# A two-helix minibinder against the 3-isopropylmalate dehydratase small subunit

The target is the bacterial 3-isopropylmalate dehydratase small subunit.

Target sequence: MIVEGSVLAIPRANIDTDQIIPARYLTRIDAAGMGVHLFEGMPDGERLLAQHPGASIVVTGENFGCGSSREHAAWALLDRGFKAVIAPSFARIFHENAYTNALVPVIVPQTIVDGLMSARHIAIDVDGETLRADGGEPIPFGLDALRKHFILGGGFLNYLNAKIPAVRAWEAAR

Starting binder sequence: SYFDRMMGLLVEAIRYLFELVRLVKEAKDTGKEKEAVKEKNQLQQQTYNHVVQMHEAEEEAKQ

Computed backbone of the complex, before any changes:
């Protein structure tokens, strides 16, 4: 599985869930329509998105997704067309929500993140756990071994739905 | 056996998945999505917990 695209660089630490998706939009039960509100809680959010049309990779600072627990933050990114976030760290609950929604959460050291801020295109090899900026050298990263299955399955619910045939076969053989 | 325990956990997770799908469909059909968010989150957490337990059991069996 290769995840790739152009970069939206946001060189800021502690981008919280209110900045990603304002609380007034937490009325939906699925991701549909959340992308139009992405970064609406940032003063410059509209400008950043307009300057990087079609971007699908966020490169940003530490503790991305901090604040209140809301799956809508991952939904807003995904519905807008983003596939991955690269940061030195993620807030724990956002990190879980990224995995479960197949928004690829890539952790690399701050020094590497700083170098990626000027990248135009990033390719992420999810299976191989490496990324390349602008066709450069492979940079290793790690994914949680258990939760990587959710990404490869296209999300936690899709992963689980794909298990139904095996369960039916097991039940029939009992 | 470990396999039967893993499959049992997966059966329970799939039951919660079906309840979750039904809840989401009903909430969208009735326009009551905001009211369903808490129940949806609870069902998804139960589903998630069973899948995590299944994977933990699978990893133990490999060791």
């Amino acid at each position: 599985m290769i995840v790739e695209g152009s970069v939206l660089a946001i060189p800021r630490a502690n981008i919280d869930t209110d900045q990603i998706i304002p609380a007034r939009y937490l009325t939906r039960i699925d991701a549909a329509g959340m992308g139009v509100h992405l970064f609406e809680g940032m003063p410059d959010g509209e400008r950043l998105l307009a300057q990087h049309p079609g971007a699908s990779i966020v490169v940003t600072g530490e503790n991305f997704g901090c604040g209140s627990s809301r799956e809508h933050a991952a939904w807003a990114l995904l519905d807008r067309g983003f596939k991955a976030v690269i940061a030195p760290s993620f807030a724990r609950i956002f990190h879980e929500n990224a995995y479960t929604n197949a928004l690829v959460p890539v952790i690399v050291p701050q020094t590497i993140v700083d170098g990626l801020m000027s990248a135009r295109h990033i390719a992420i090899d999810v299976d191989g756990e490496t990324l390349r900026a602008d066709g450069g050298e492979p940079i290793p990263f790690g994914l949680d071994a258990l939760r990587k299955h959710f990404i490869l399955g296209g999300g936690f619910l899709n992963y689980l739905n794909a298990k139904i045939p095996a369960v039916r076969a097991w039940e029939a053989a009992r | 056996s470990y396999f039967d325990r893993m499959m049992g956990l997966l059966v329970e997770a799939i039951r919660y998945l079906f309840e979750l799908v039904r809840l989401v469909k009903e909430a969208k059909d009735t326009g009551k999505e905001k009211e369903a968010v808490k129940e949806k989150n609870q069902l998804q957490q139960q589903t998630y917990n069973h899948v995590v337990q299944m994977h933990e059991a699978e990893e133990e069996a490999k060791q």

All structures and binding effects described here are computed estimates, not measurements, and only experiments could confirm them.

## Around target residue I29

Round 1 pairs two swaps on the starting design, which is the first current lead: V to P at position 24 and A to M at position 36. V24, on the binder's first helix, rests against the target's I29. A36, on the second helix, only grazes the same residue. Together the swaps are predicted to destabilize the complex by a large margin, so neither is carried forward. P24 keeps just a slight touch on I29 and D30, and M36 gains little despite its size. Proline tends to disrupt helices, which may be much of the problem, but the pair is not separated.

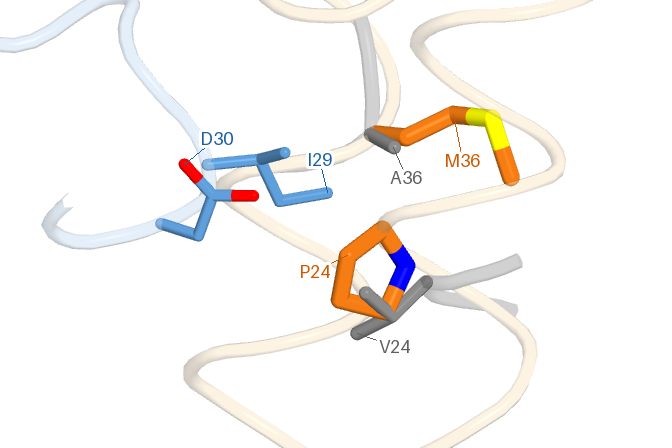
V24P and A36M near target residues I29 and D30 (blue), with the old side chains in gray and the new ones in orange. These views use one predicted model apiece and draw its polar contacts as dashes; the discussion ignores those that don't recur across predictions.

Round 2 makes one swap, K to L at position 40. On the second helix, K40 lies against the target's I29 and forms a salt bridge with its E71. Predicted binding becomes far weaker, and the starting design stays the current lead. L40 still meets I29 but cannot pair with E71. Elsewhere, the binder's E33 also loses its salt bridge to the target's R28. The likely reason is charge: leucine offers nothing to an acidic partner.

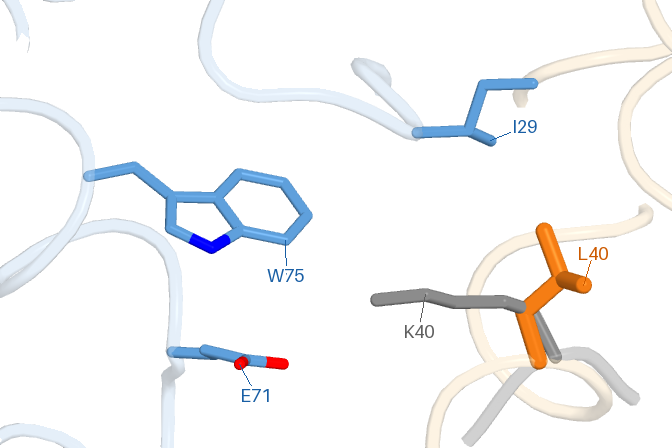
K40L, with target residues I29, E71 and W75.

## The first helix and the charged loop

Round 3 combines L to H at position 10 with F to R at position 18, both on the first helix. L10 sits against the target's K163 and V167, while F18 covers its I164. The modelled interaction gets weaker, and both swaps are dropped. H10 keeps its two neighbors, but R18 gives up I164 and ends up near the target's R168, another positive charge. That repulsion, along with the lost hydrophobic contact, is a plausible cause, although H10 may contribute.

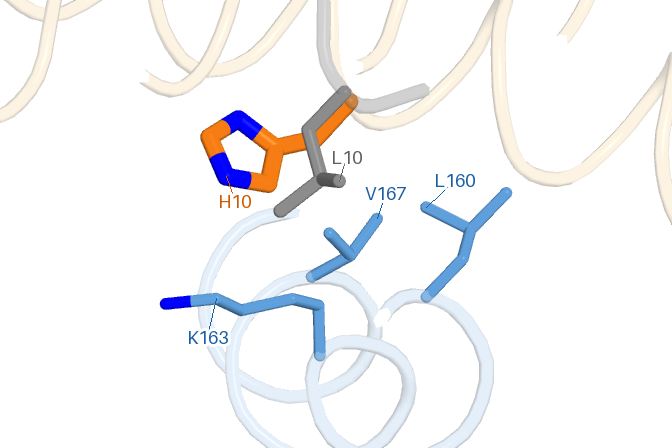
L10H, with target residues L160, K163 and V167.

Round 4 brings A to Q at position 27 and E to K at position 33. A27, near the end of the first helix, has only a faint contact with the target's I29. E33, at the start of the second, does more: it touches R28 and I29, forms a salt bridge with R28, and uses its side chain to hydrogen-bond the backbone of I29, all with the like-charged D30 nearby. The new pair is predicted to bind worse, and the lead is unchanged. Q27 has no lasting contact, K33 keeps only I29, and the whole binder shifts. In the new pose D4 pairs with the target's R174, but L10 leaves K163 and V167. A lysine cannot form a salt bridge with R28, which probably matters, though Q27 is not ruled out.

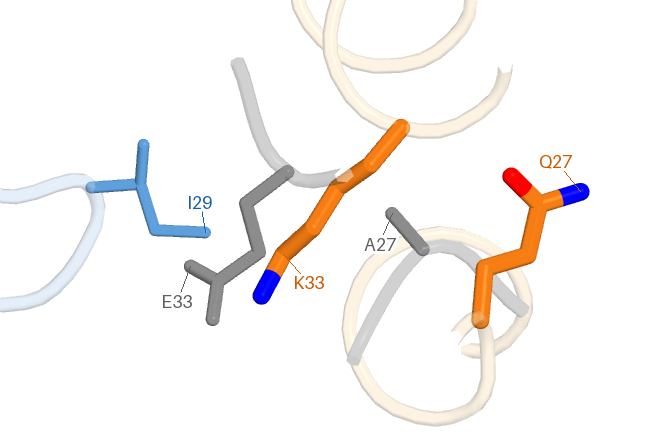
E33K and A27Q, with the old binder laid onto the new pose and target residue I29 drawn.

Round 5 tests I to M at position 14 and M to F at position 54. I14, in the middle of the first helix, nestles among the target's L160, I164 and V167. M54, on the second helix, brushes Y159. This pair is expected to hurt binding, so the starting design remains the lead. M14 holds on to I164 and V167 but loses L160, and F54 loses its light touch on Y159. The missing hydrophobic contact with L160 may explain the drop, but the effect of F54 is not isolated.

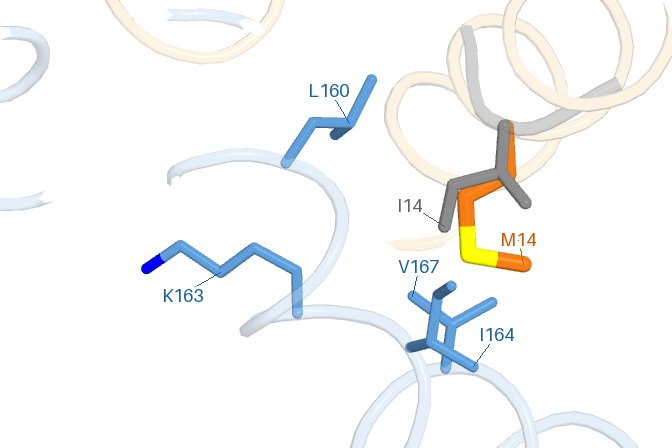
I14M, with target residues L160, K163, I164 and V167.

## From target residue W170 to E71 and L146

Round 6 joins M to F at position 7 with Q to R at position 44. M7, on the first helix, covers the target's V167 and W170; Q44, on the second, hydrogen-bonds E71. Predicted binding hardly moves, and the swaps are not kept. F7 adds contact with A166, and R44 forms a salt bridge with E71, a hydrogen bond with T100 and a contact with F156. Meanwhile the binder's F3 comes away from W170. Perhaps this loss offsets the gains, since the new contacts alone would suggest an improvement.

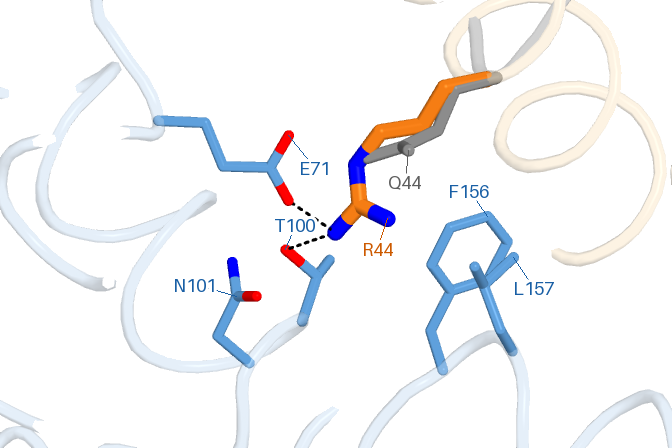
Q44R, with target residues E71, T100, N101, F156 and L157.

Round 7 changes V to A at position 11 and H to Y at position 55. V11, on the first helix, leans on the target's W170. H55, far along the second helix, touches L146 and hydrogen-bonds Y159. The pair is predicted to stabilize the complex, and the design carrying both becomes the current lead. A11 is left with only light contact around V167, W170 and E171, while Y55 keeps L146 but not the hydrogen bond. M7 now also reaches A166. These contacts do not really account for the gain, and nothing shows which swap is responsible.

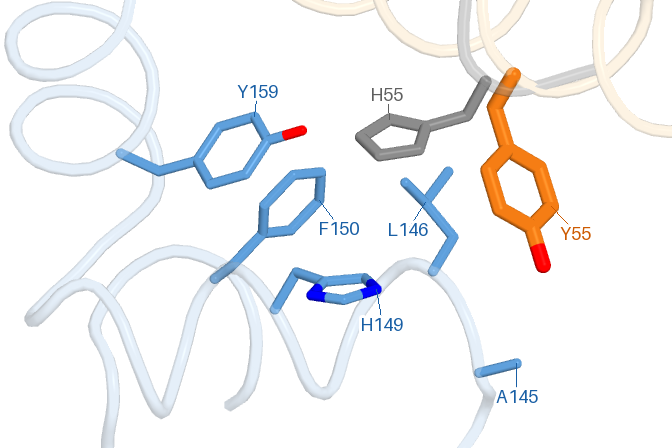
H55Y, with target residues A145, L146, H149, F150 and Y159.

Round 8 builds on that lead with M to L at position 7 and K to Y at position 34. M7 now spans the target's A166, V167 and W170. K34, early in the second helix, lies against T27 and shares a backbone-to-backbone hydrogen bond with it. The outcome is a weaker modelled interaction, and the lead stands. L7 retains only W170, Y34 keeps its contact with T27 without the hydrogen bond, and F3 drops away from W170. Leucine is shorter than methionine and may not span the same patch, but Y34 could share the blame.

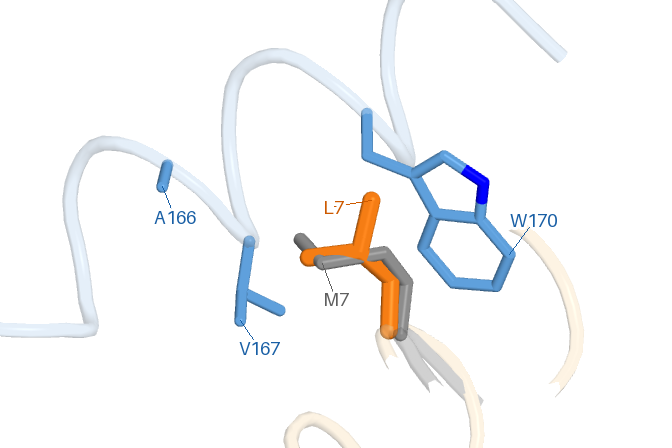
M7L, with target residues A166, V167 and W170.

## The second helix and the target's aromatic residues

Round 9 swaps F to L at position 3 and Y to F at position 48. F3, near the start of the first helix, sits on the target's W170. Y48, on the second helix, meets T100, F150 and F156 and hydrogen-bonds E96 and R147. The prediction is essentially level with the lead, so neither swap is adopted. L3 has no lasting contact with the target. F48 loses both hydrogen bonds but stays among T100, F150 and F156, and touches E96. Keeping an aromatic ring beside the target's own aromatics may be what preserves binding here.

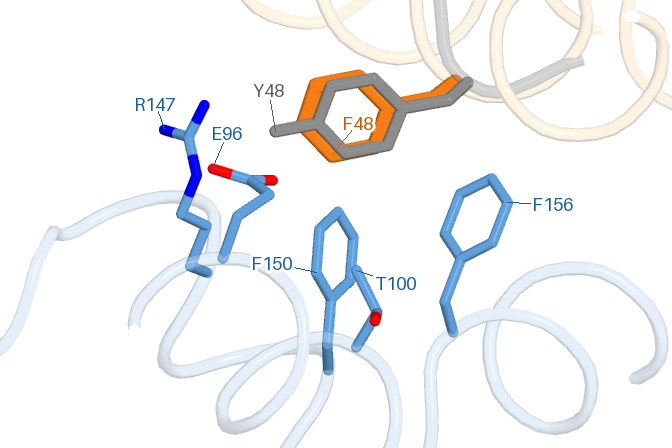
Y48F, with target residues E96, T100, R147, F150 and F156.

Round 10 pairs V to L at position 37 with H to Y at position 50, both on the second helix. V37 only skims the target's R28, and H50 has no lasting contact with the target at all. This combination is predicted to bind better than the lead and replaces it. L37 now reaches I29 and H72, while Y50 still touches nothing on the target. The larger hydrophobic side chain at 37 is the visible change and a reasonable explanation, but a contribution from Y50 cannot be excluded.

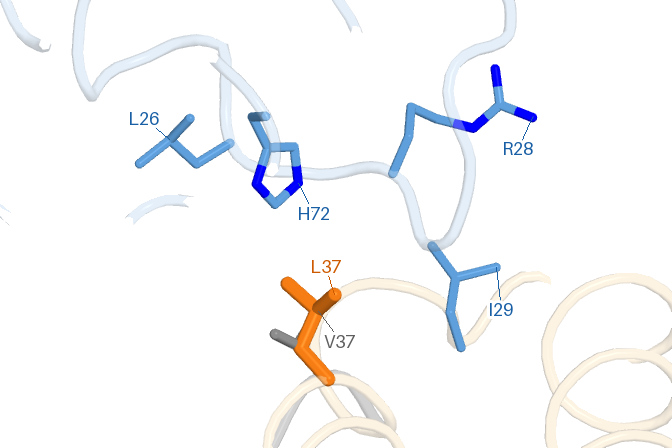
V37L, with target residues L26, R28, I29 and H72.

Round 11 tries V to R at position 52 and Y to I at position 55. V52 lightly touches the target's L146, and Y55 rests on A145 and L146. The complex is predicted to be less stable with these swaps, which are left out. R52 loses its contact, while I55 keeps L146 and picks up F150. A charged arginine is a poor replacement for valine beside nonpolar L146, which may be the cost, yet the two positions are not tested apart.

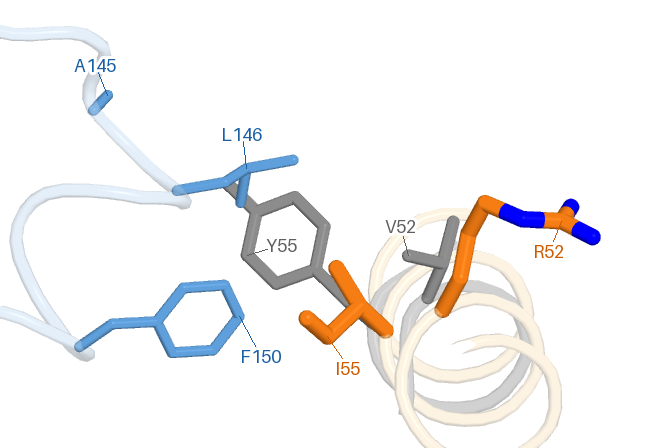
Y55I and V52R, with target residues A145, L146 and F150.

## The middle of both helices

Round 12 is a single swap, Q to H at position 44, where Q44 hydrogen-bonds the target's E71. Predicted binding stays about where it was, and Q44 is retained. H44 gives up E71 and settles against F156 instead. Contact between the histidine ring and an aromatic neighbor may make up for the lost hydrogen bond.

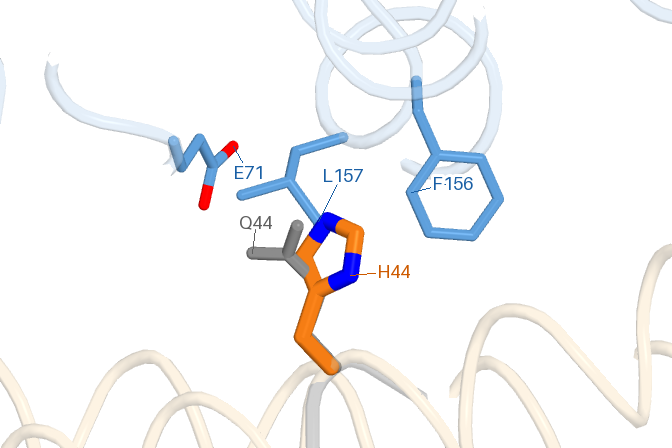
Q44H, with target residues E71, F156 and L157.

Round 13 changes L to K at position 17, on the first helix, where L17 meets the target's L160 and N161. The result is no clear difference, so the lead keeps its leucine. K17 touches L157 and L160 and hydrogen-bonds N161, but the binder's A13 and I14 both lose L160. The polar gain and the hydrophobic losses plausibly cancel.

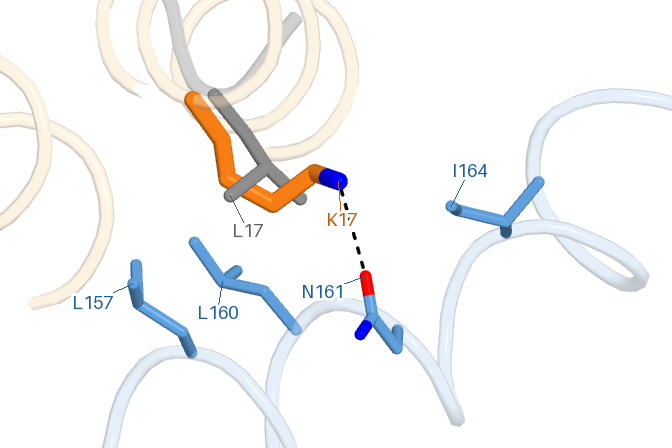
L17K, with target residues L157, L160, N161 and I164.

Round 14 puts E in place of Y at position 16. Y16 is on the first helix but makes no lasting contact with the target. Even so, the swap is expected to hurt, and it goes no further. E16 does not touch the target either. Other residues adjust: L17 and F18 reach L157, and F18 also reaches L160, while D4 loses its hydrogen bond to W170, M7 loses A166 and L10 loses K163. The contacts do not say why a residue facing away from the target should matter.

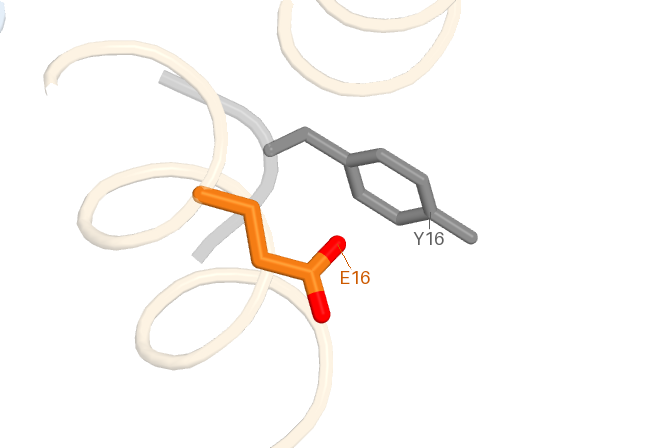
Y16E, with no target residue close enough to be drawn.

## Around target residue F156

Round 15 makes one swap, T to A at position 47. T47, on the second helix, sits against the target's F156. Predicted binding is stronger, and A47 enters the current lead. A47 still touches F156. Nearby, Q44 trades its hydrogen bond with E71 for contacts with F156 and L157, and I14 reaches K163. A small, nonpolar side chain probably suits this greasy surface better than threonine with its hydroxyl.

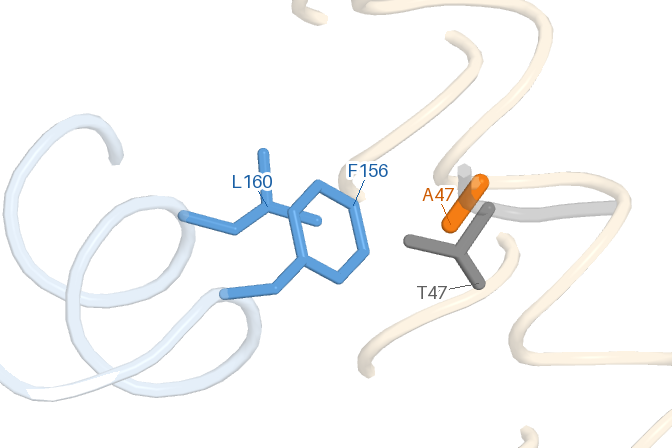
T47A, with target residues F156 and L160.

Round 16 combines Q to N at position 44 with A to E at position 47. Q44 now lies on the target's F156 and L157, and A47 on F156. The pair is predicted to destabilize the complex strongly, and the lead is unchanged. N44 has only weak contact with E71 and L157, and E47 remains against F156. Placing a negative charge on an aromatic surface is a likely penalty, and asparagine's shorter reach may add to it; the round does not divide the damage.

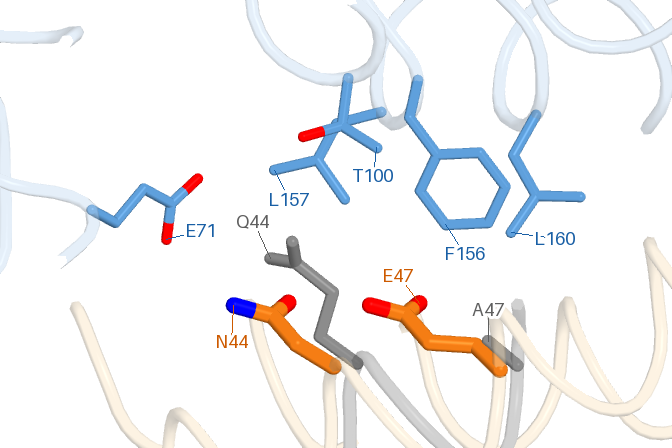
Q44N and A47E, with target residues E71, T100, F156, L157 and L160.

Round 17 swaps V to I at position 24 and Y to N at position 55. V24 touches the target's I29. Y55 now contacts L146, H149 and Y159, with a hydrogen bond to Y159. The computed effect is close to nil, and the lead is kept as it is. I24 holds I29, while N55 keeps only L146. Around them, L17 gains L157 and K40 gains W75, but I14 loses L160, and L20 and Q44 both lose L157. Isoleucine is a close hydrophobic match for valine, so little change at 24 is unsurprising; why losing Y55's contacts costs so little is unclear.

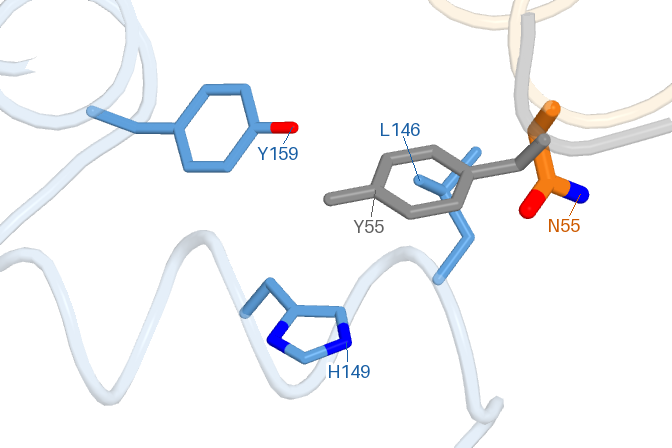
Y55N, with target residues L146, H149 and Y159.

Round 18 brings L to E at position 20 and V to L at position 51. L20, on the first helix, covers the target's L157, and V51, on the second, meets F150 and F156. The modelled interaction weakens, and both swaps are set aside. E20 barely holds L157, whereas L51 keeps its contacts and adds Y159. I14 also loses L160, and Q44 loses L157. A charged side chain fits poorly against nonpolar L157, which makes E20 the likelier cause, though not a proven one.

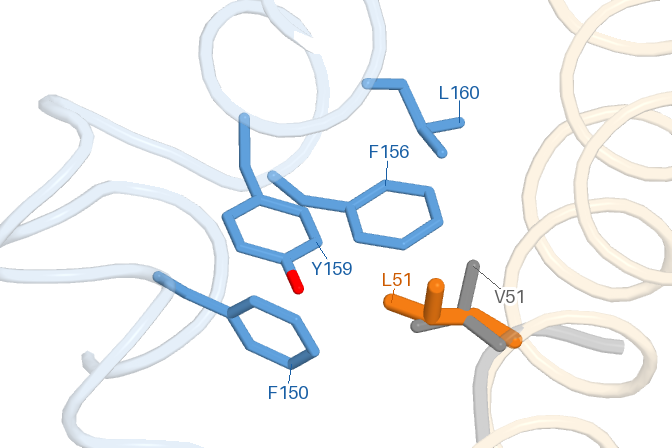
V51L, with target residues F150, F156, Y159 and L160.

## The final design

The best design overall is the lead established by T47A. It differs from the start by V11A, V37L, T47A, H50Y and H55Y, and its predicted binding is far stronger than that of the starting design.

Final binder sequence: SYFDRMMGLLAEAIRYLFELVRLVKEAKDTGKEKEALKEKNQLQQQAYNYVVQMYEAEEEAKQ

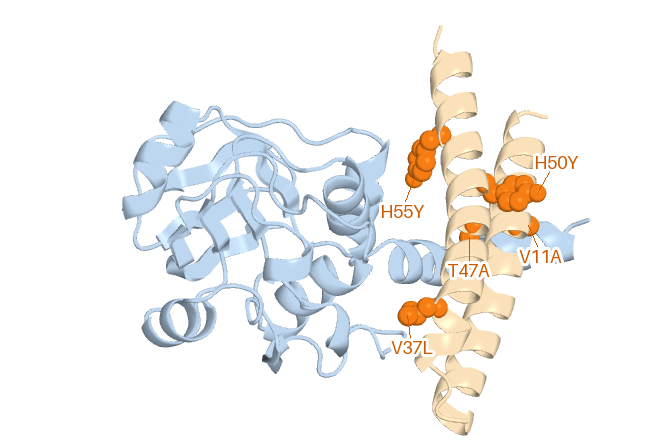
The whole final complex, with the target in pale blue, the binder in pale orange and the side chains that differ from the start as orange spheres.

## What this target wants from a binder

The predictions favor a mostly hydrophobic face with charged residues at chosen points. Along the first helix, M7, L10, I14, F18 and L20 cover target residues from L157 to W170. Large nonpolar side chains look best here. Swaps to H at 10, R at 18 and E at 20 all appear in weaker pairs, though none is tested alone. Position 7 accepts F in a neutral pair, while L there belongs to a weaker one. Position 17 tolerates lysine.

On the second helix, the clearest single-swap lessons are at 40 and 47. Position 40 should keep a positive charge for the target's E71, and position 47 should be small and nonpolar against F156. A glutamate at 47 is best avoided, although its poor result came together with N44. Position 48 appears to need an aromatic ring more than a hydroxyl, and position 44 accepts Q or H. An acidic residue at 33 suits the target's R28, with the caution that its reversal was tested alongside Q27.

Other advice is softer. Leucine at 37 is favored for reaching I29 and H72, but it arrived with Y50. Position 24 takes V or I, and proline there is a risk. Position 55 is unsettled: Y entered in a helpful pair, yet N costs nothing in another. Finally, Y16 deserves to stay despite touching nothing on the target, a reminder that contacts alone do not explain every prediction.